The target is a DUF1569 domain-containing protein from Bacteroidota.

Target sequence: MSSIFNDQDKNELLRRIEKVAPSNPAVWGKMNVNQMLSHCSEGLKMTTGALTPRRVLFPINVLGRLLKNKVLGAGEFRRNSPTAPELTITDTRDFEQEKGRLIAAVNELYAKGEAGIKEEIHPFFGKMTQKEWGILNYKHLDHHLRQFGV

Starting minibinder sequence: MPLSDAELLEAARAVLKVILRQNDPDQIHLAKQMAAMILYGETDDDEDAEERVERLVEEVARE

Structure prediction before any mutation:
């Protein structure tokens, strides 16, 4: 299972991020490339605790627990997968700034390491292990990079 | 251990029924997306999971 805490997987993601260009069109969905880069950066902040979205409440948290097993299993994220409202980006963004921010966030999370992750609760999925955070972040980045053809 | 397809369907229906009464568009949208992933998984053919969930929502709303 791929993980952002694996050196080869992290370097694969970074190489793909480097290929992102301002003109890349989305293969699916409504985000532009700048919004995608910001969205991915905000997602990484959930793992470090720098962004703490409100947990979904009953009854949606029941669905969140069921969804965790599907998302963290083998296979790719489905298109148009659920996104926390705090991760929805609707404003204009500077491309070079957002690209640089994402690269820095990936490197920072990798440097913290799997054992350094203290966040235990995902707003949708509930309890998370350090290993599960690594898998989730890889799959999330992979999903959006594929969304933009890289 | 894992829930059957019928049990997953009933859980999704119950959640949607409650959420639709709350009239919160963001929560309704989120619940529909989650239900699509749970119930229909990776579908890559004729029928979109979103369309299937919309039909489910219509059924629940009539109850």
């Amino acid at each position: 299972m791929s993980s952002i805490f694996n050196d080869q997987d992290k370097n694969e993601l970074l190489r793909r991020i480097e290929k992102v260009a301002p003109s890349n069109p989305a293969v699916w969905g409504k985000m532009n490339v700048n919004q995608m880069l910001s969205h991915c950066s905000e997602g990484l902040k959930m793992t470090t605790g720098a962004l703490t979205p409100r947990r979904v409440l009953f009854p949606i948290n029941v669905l969140g627990r069921l969804l965790k097993n599907k998302v963290l299993g083998a296979g790719e994220f489905r298109r148009n997968s659920p996104t926390a409202p705090e991760l929805t980006i609707t404003d204009t963004r500077d491309f070079e700034q957002e690209k640089g921010r994402l690269i820095a966030a990936v490197n920072e999370l990798y440097a913290k390491g799997e054992a350094g992750i203290k966040e235990e609760i995902h707003p949708f999925f509930g309890k998370m292990t350090q290993k599960e955070w690594g898998i989730l972040n890889y799959k999330h980045l992979d999903h959006h990079l594929r969304q933009f053809g890289v | 251990m894992p829930l059957s397809d019928a049990e997953l369907l009933e859980a999704a229906r119950a959640v949607l029924k409650v959420i639709l009464r709350q009239n919160d568009p963001d929560q309704i949208h989120l619940a529909k997306q989650m239900a699509a992933m749970i119930l229909y998984g990776e579908t890559d053919d004729d029928e979109d999971a979103e369309e299937r969930v919309e039909r489910l929502v219509e059924e629940v709303a009539r109850e």

All structures and binding effects described here are computed, not measured.

Would A12R disrupt binding to the target?

Prediction: Yes, binding is weakened. The binder's A12, in helix 1, just grazes target L63. Arginine puts a long, charged side chain beside this hydrophobic residue, probably a poor match. The variant has no reliable modelled pose, so its contacts are unknown.

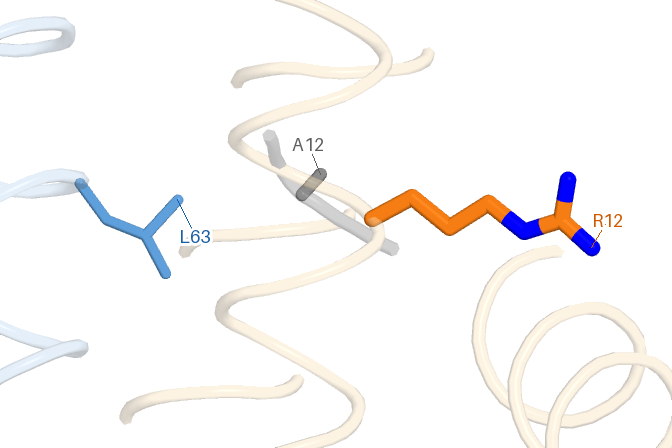
A12R near target L63, with the old side chain in gray, the new one in orange and the target in blue. The close-ups each come from a single predicted structure, whose polar contacts are dashed; the text goes by what most predictions agree on, which may be fewer bonds.

Does L3A+L30S+A35E strengthen binding?

Prediction: No, binding gets weaker. In the parent sequence, L3 near the N-terminus rests against target L66, while in helix 2, L30 meets target F124 and A35 brushes target L63. The variant, whose pose is uncertain, shrinks both leucines and adds a charge near a nonpolar surface. Any of these changes could be responsible.

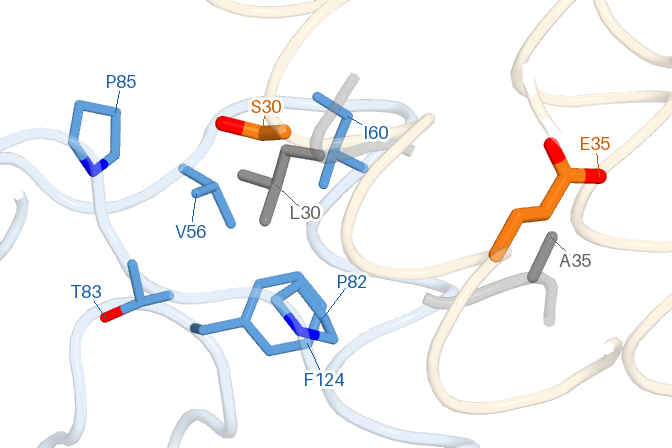
L30S and A35E, with target residues including I60, P82 and F124.

Does V15M improve binding, or is it a liability?

Prediction: It's a liability. The binder's V15, in helix 1, nestles against target P59, I60 and L63. Methionine is also hydrophobic, but longer and more flexible, and it yields no dependable pose. The site seems to need a compact shape as well as nonpolar chemistry.

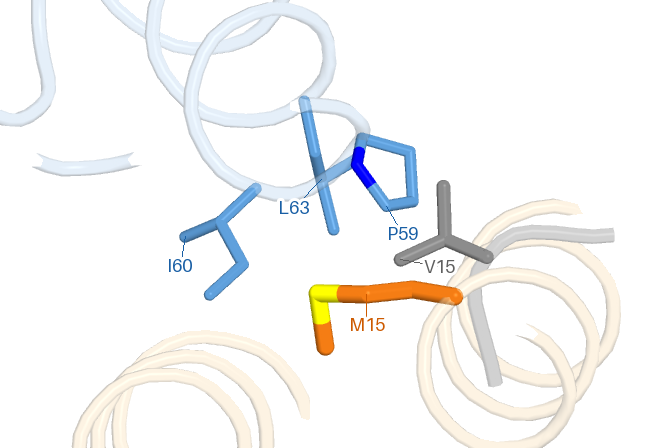
V15M with target P59, I60 and L63.

Does the V18S+M34A+E42N variant still hold onto the target as well as before?

Prediction: No, it holds on less well. The parent's V18 touches target P59, its M34 reaches from helix 2 to target I60, L63 and F124, and its loop residue E42 lies along target E76 and R78. Lost hydrophobic surface at 18 and 34 is a plausible cause, but the pose is unresolved and the mutations cannot be separated.

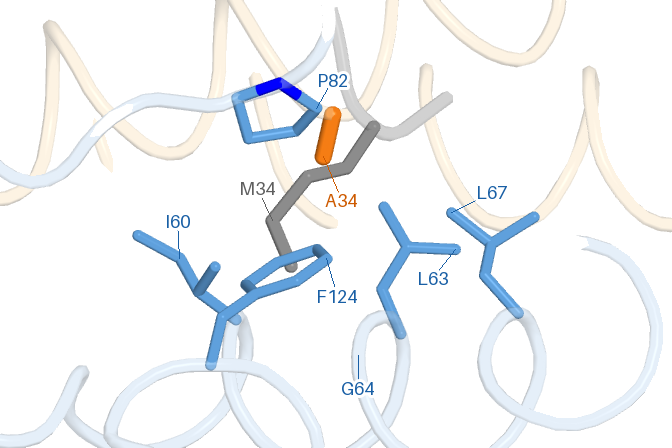
M34A with target residues including I60, L63, L67 and F124.

Would A12K disrupt binding?

Prediction: Yes, binding suffers. Like arginine, lysine replaces the alanine's light touch on target L63 with a long, positive side chain, and leaves the pose in doubt. Together, these single mutations suggest that binder position 12 tolerates bulk or positive charge poorly.

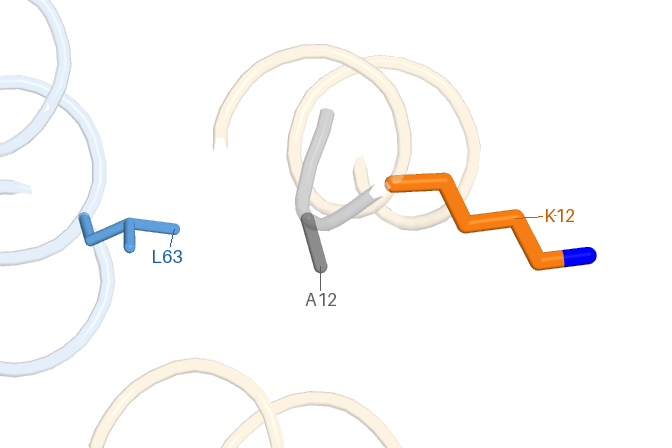
A12K beside target L63.

Does Q27W+G41E+E42W strengthen the binder's grip?

Prediction: No, the grip weakens. In the parent, Q27 of helix 2 contacts target I60. In the following loop, G41 makes a backbone hydrogen bond to target R78, which E42 also touches. The tryptophans may crowd the interface, or the loop may need glycine's flexibility. With no trustworthy pose, both explanations remain open.

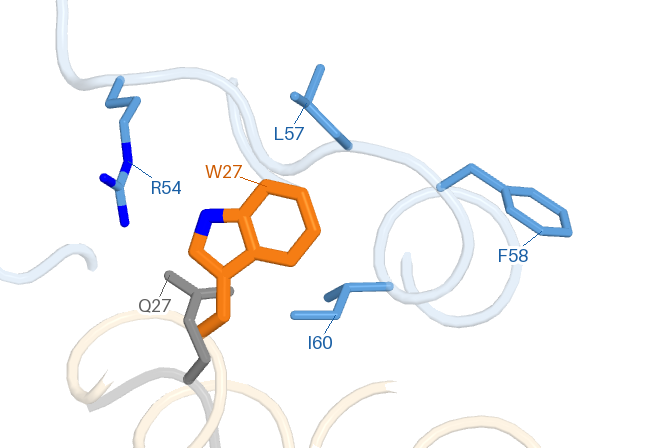
Q27W with target R54, L57, F58 and I60.

Does I38F+E42K+A49Y improve binding, or is it a liability?

Prediction: It's a liability. The binder's I38, in helix 2, sits against target L63, L66 and L67 and forms a backbone hydrogen bond with target K70. Its E42 contacts target E76 and R78, and A49 in helix 3 skims R78. The aromatic rings may fit badly, and lysine may repel that arginine, but the variant cannot be placed reliably enough to tell.

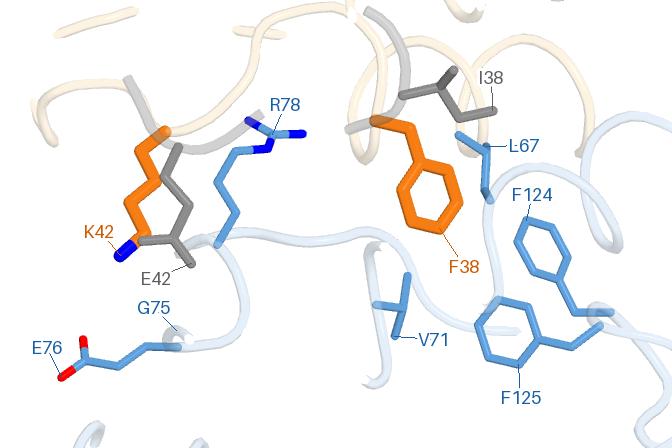
I38F and E42K, with target residues including L67, V71, E76 and R78.

Does the I38E variant hold onto the target as well as its parent?

Prediction: No, it holds on less well, and its pose is uncertain. This mutation isolates binder position 38. Glutamate might in principle pair with target K70, but it replaces a hydrophobic side chain that fits among the target's leucines. Losing that fit and partly burying a charge probably outweigh any attraction.

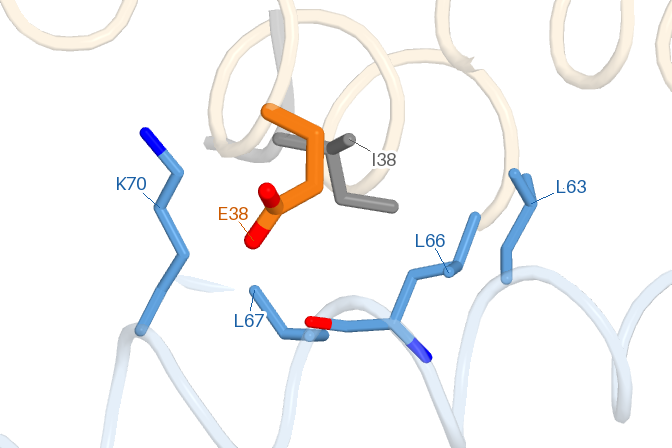
I38E laid onto the parent's pose, with target L63, L66, L67 and K70.

Would Q33N+I38Q+E50A disrupt binding?

Prediction: Yes, binding is impaired. The parent's Q33, in helix 2, touches target P82, while its E50 in helix 3 has no lasting partner on the target. Glutamine at 38 is neutral but still polar, so the result is consistent with the target's leucines preferring isoleucine. The other mutations may contribute, and no dependable pose emerges.

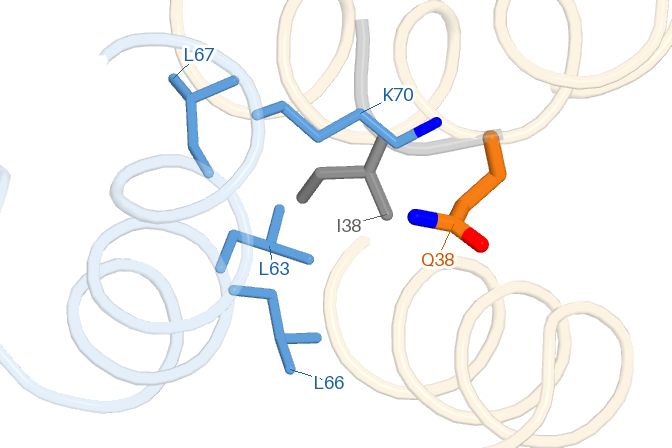
I38Q laid onto the parent's pose, with target L63, L66, L67 and K70.

Does V15F+M34L+E42D strengthen binding?

Prediction: No, binding gets much weaker, with no clear pose. Each mutation keeps its broad chemical class but changes shape. Phenylalanine may overfill binder position 15 against target P59, I60 and L63, echoing V15M. Leucine at 34 may lack methionine's reach across target I60, L63 and F124, and aspartate shortens the side chain facing target R78. Their individual shares are unknown.

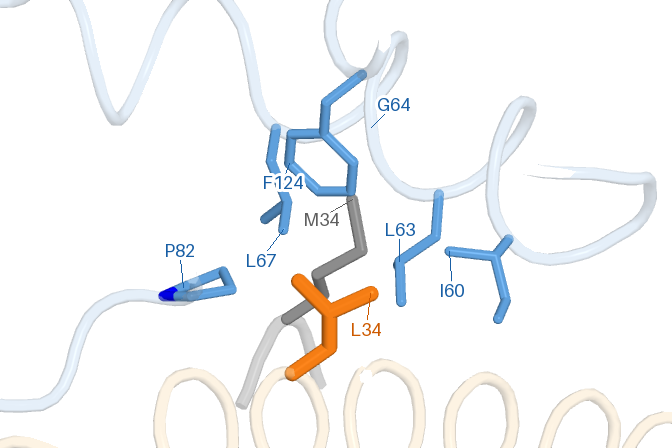
M34L with target residues including I60, L63, L67 and F124.

Does L30M+A31N+E42K improve binding, or is it a liability?

Prediction: It's a liability. The parent's L30 and A31 contact target F124 and I60, respectively. The variant reshapes the first side chain, makes the second larger and polar, and again puts lysine near target R78. Its pose is unreliable, and no single mutation can be blamed. The starting design remains the parent sequence.

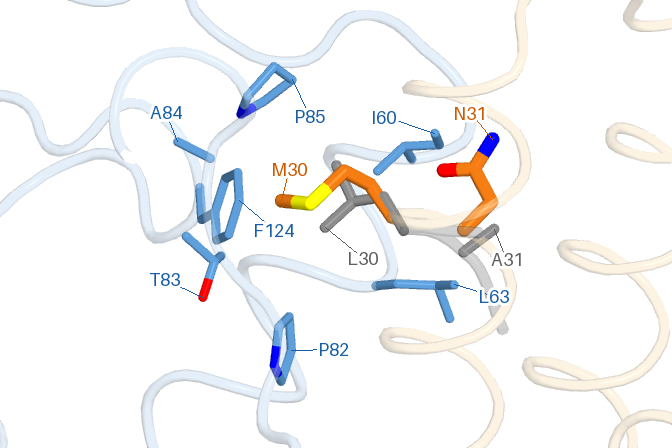
L30M and A31N laid onto the parent's pose, with target residues including I60, L63, P82 and F124.

Does the D26R variant still hold onto the target as well as before?

Prediction: Yes, and far better. Binder position 26, in helix 2, makes no persistent target contact as either aspartate or arginine, and elsewhere the binder's E42 loses its contact with target R78. The contacts do not explain the gain. Reversing the charge might act indirectly, perhaps by steadying the binder's fold. D26R is carried forward into the parent sequence.

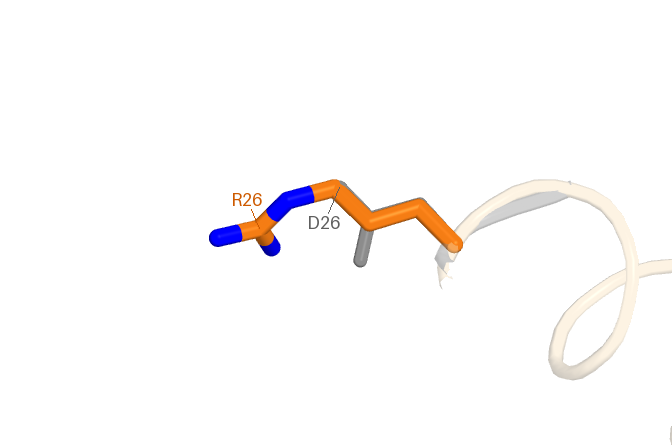
D26R, with the old binder laid onto the new pose and no target residue close enough to draw.

Would L8K+V18I+M37Q disrupt binding?

Prediction: No, it enhances binding. In helix 1, the binder's K8 gives up the leucine's contact with target L66, while I18 keeps target P59 and also reaches F58. In helix 2, Q37 retains methionine's contacts with target L67 and R78 but no longer lies against S81 and P82. Isoleucine's extra carbon may cover more hydrophobic surface, and glutamine may suit the polar target loop, though neither is tested alone. All three mutations join the parent sequence.

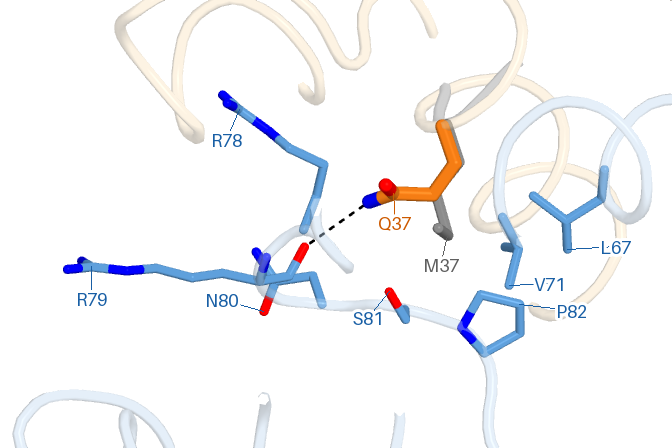
M37Q with target residues including L67, R78, S81 and P82.

Does L3E+I18Y+L30F strengthen binding?

Prediction: No, binding gets far weaker. The parent's L3 contacts target L66, its I18 contacts target F58 and P59, and its L30 contacts target I60, P82 and F124. A charge replaces the first of these nonpolar side chains and large rings replace the others. Poor chemistry or crowding could be the cause, but there is no credible pose to check. The parent is kept.

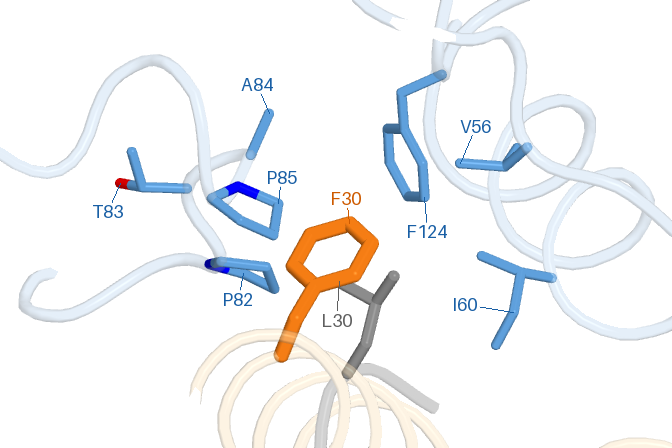
L30F with target residues including V56, I60, P82 and F124.

Does A11I+I19V+E50D improve binding, or is it a liability?

Prediction: It improves binding. In helix 1, the binder's A11 only brushes target L66, whereas I11 settles against it, and the smaller V19 keeps isoleucine's contacts with target P59 and I60. In helix 3, D50 forms a salt bridge with target R78 that E50 did not, although the binder's G41 loses its backbone hydrogen bond to that arginine. Closer hydrophobic contact and the new charge pair may both help. The three mutations are carried forward together.

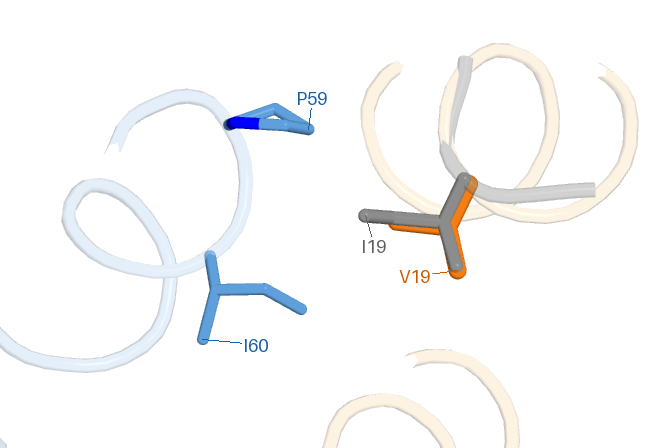
I19V with target P59 and I60.

Does the L30Q variant hold onto the target as well as its parent?

Prediction: No, it holds on less well. The binder's L30 rests against target I60 and F124, whereas Q30 only grazes these and V56. The binder's M34 also loses contact with target G64. A polar amide probably fits this hydrophobic patch less snugly than leucine, and the mutation is dropped.

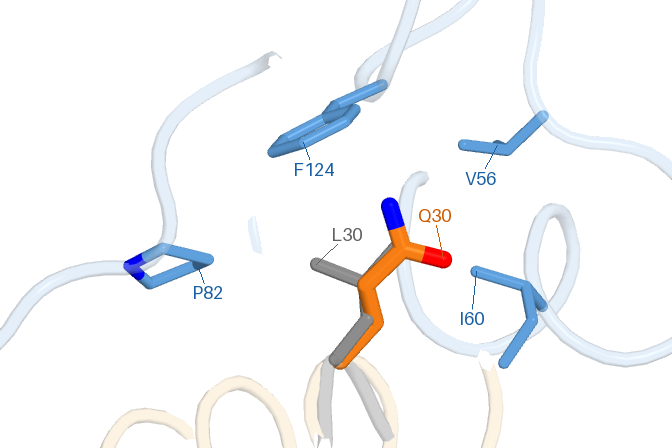
L30Q with target V56, I60, P82 and F124.

The best design overall is the starting sequence with L8K+A11I+V18I+I19V+D26R+M37Q+E50D. It is predicted to bind far better than the start, and its interface is modelled with confidence.

Final sequence: MPLSDAEKLEIARAVLKIVLRQNDPRQIHLAKQMAAQILYGETDDDEDADERVERLVEEVARE

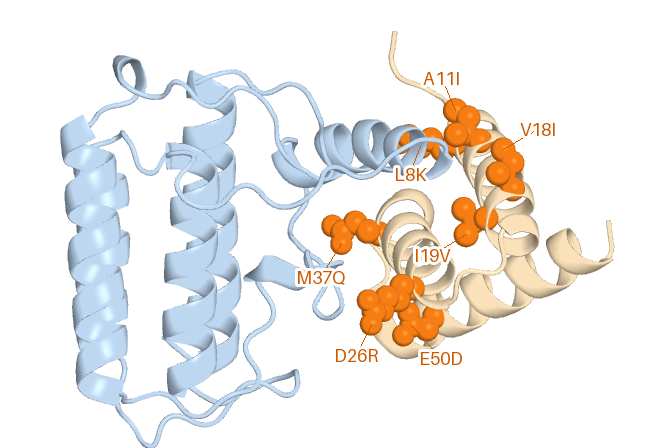
The final complex, with the target in pale blue, the binder in pale orange and side chains that differ from the start as orange spheres.

The predictions favor a binder that covers the target's hydrophobic stretch from F58 to L67, along with F124, using well-fitted aliphatic side chains. Binder helix 1 supplies I11 against target L66, V15 against P59, V62 and L63, and I18 and V19 around P59. Helix 2 supplies L30 against target I60 and F124, I38 against L63, L66 and L67, and the flexible M34 spanning both patches.

Beside this core, the predictions favor polar and acidic partners. In the final model, the binder's Q33 hydrogen-bonds to the backbone of target N80, and its Q37 to target S81 and the backbone of E76 and R78. The binder's D46 and D50 form salt bridges with target R78, and its E42 with target K70. Arginine at binder position 26 is strongly favored despite having no steady contact. The binder's K8 lies near the like-charged target K70, so its retention does not show that it helps.

Single mutations argue against long positive side chains at binder position 12, methionine at 15, glutamine at 30 and glutamate at 38. Aromatic rings at 15, 18, 30 or 38 and replacements of M34 or E42 appear only in combinations predicted to bind worse, so they call for caution, although their separate effects are unknown.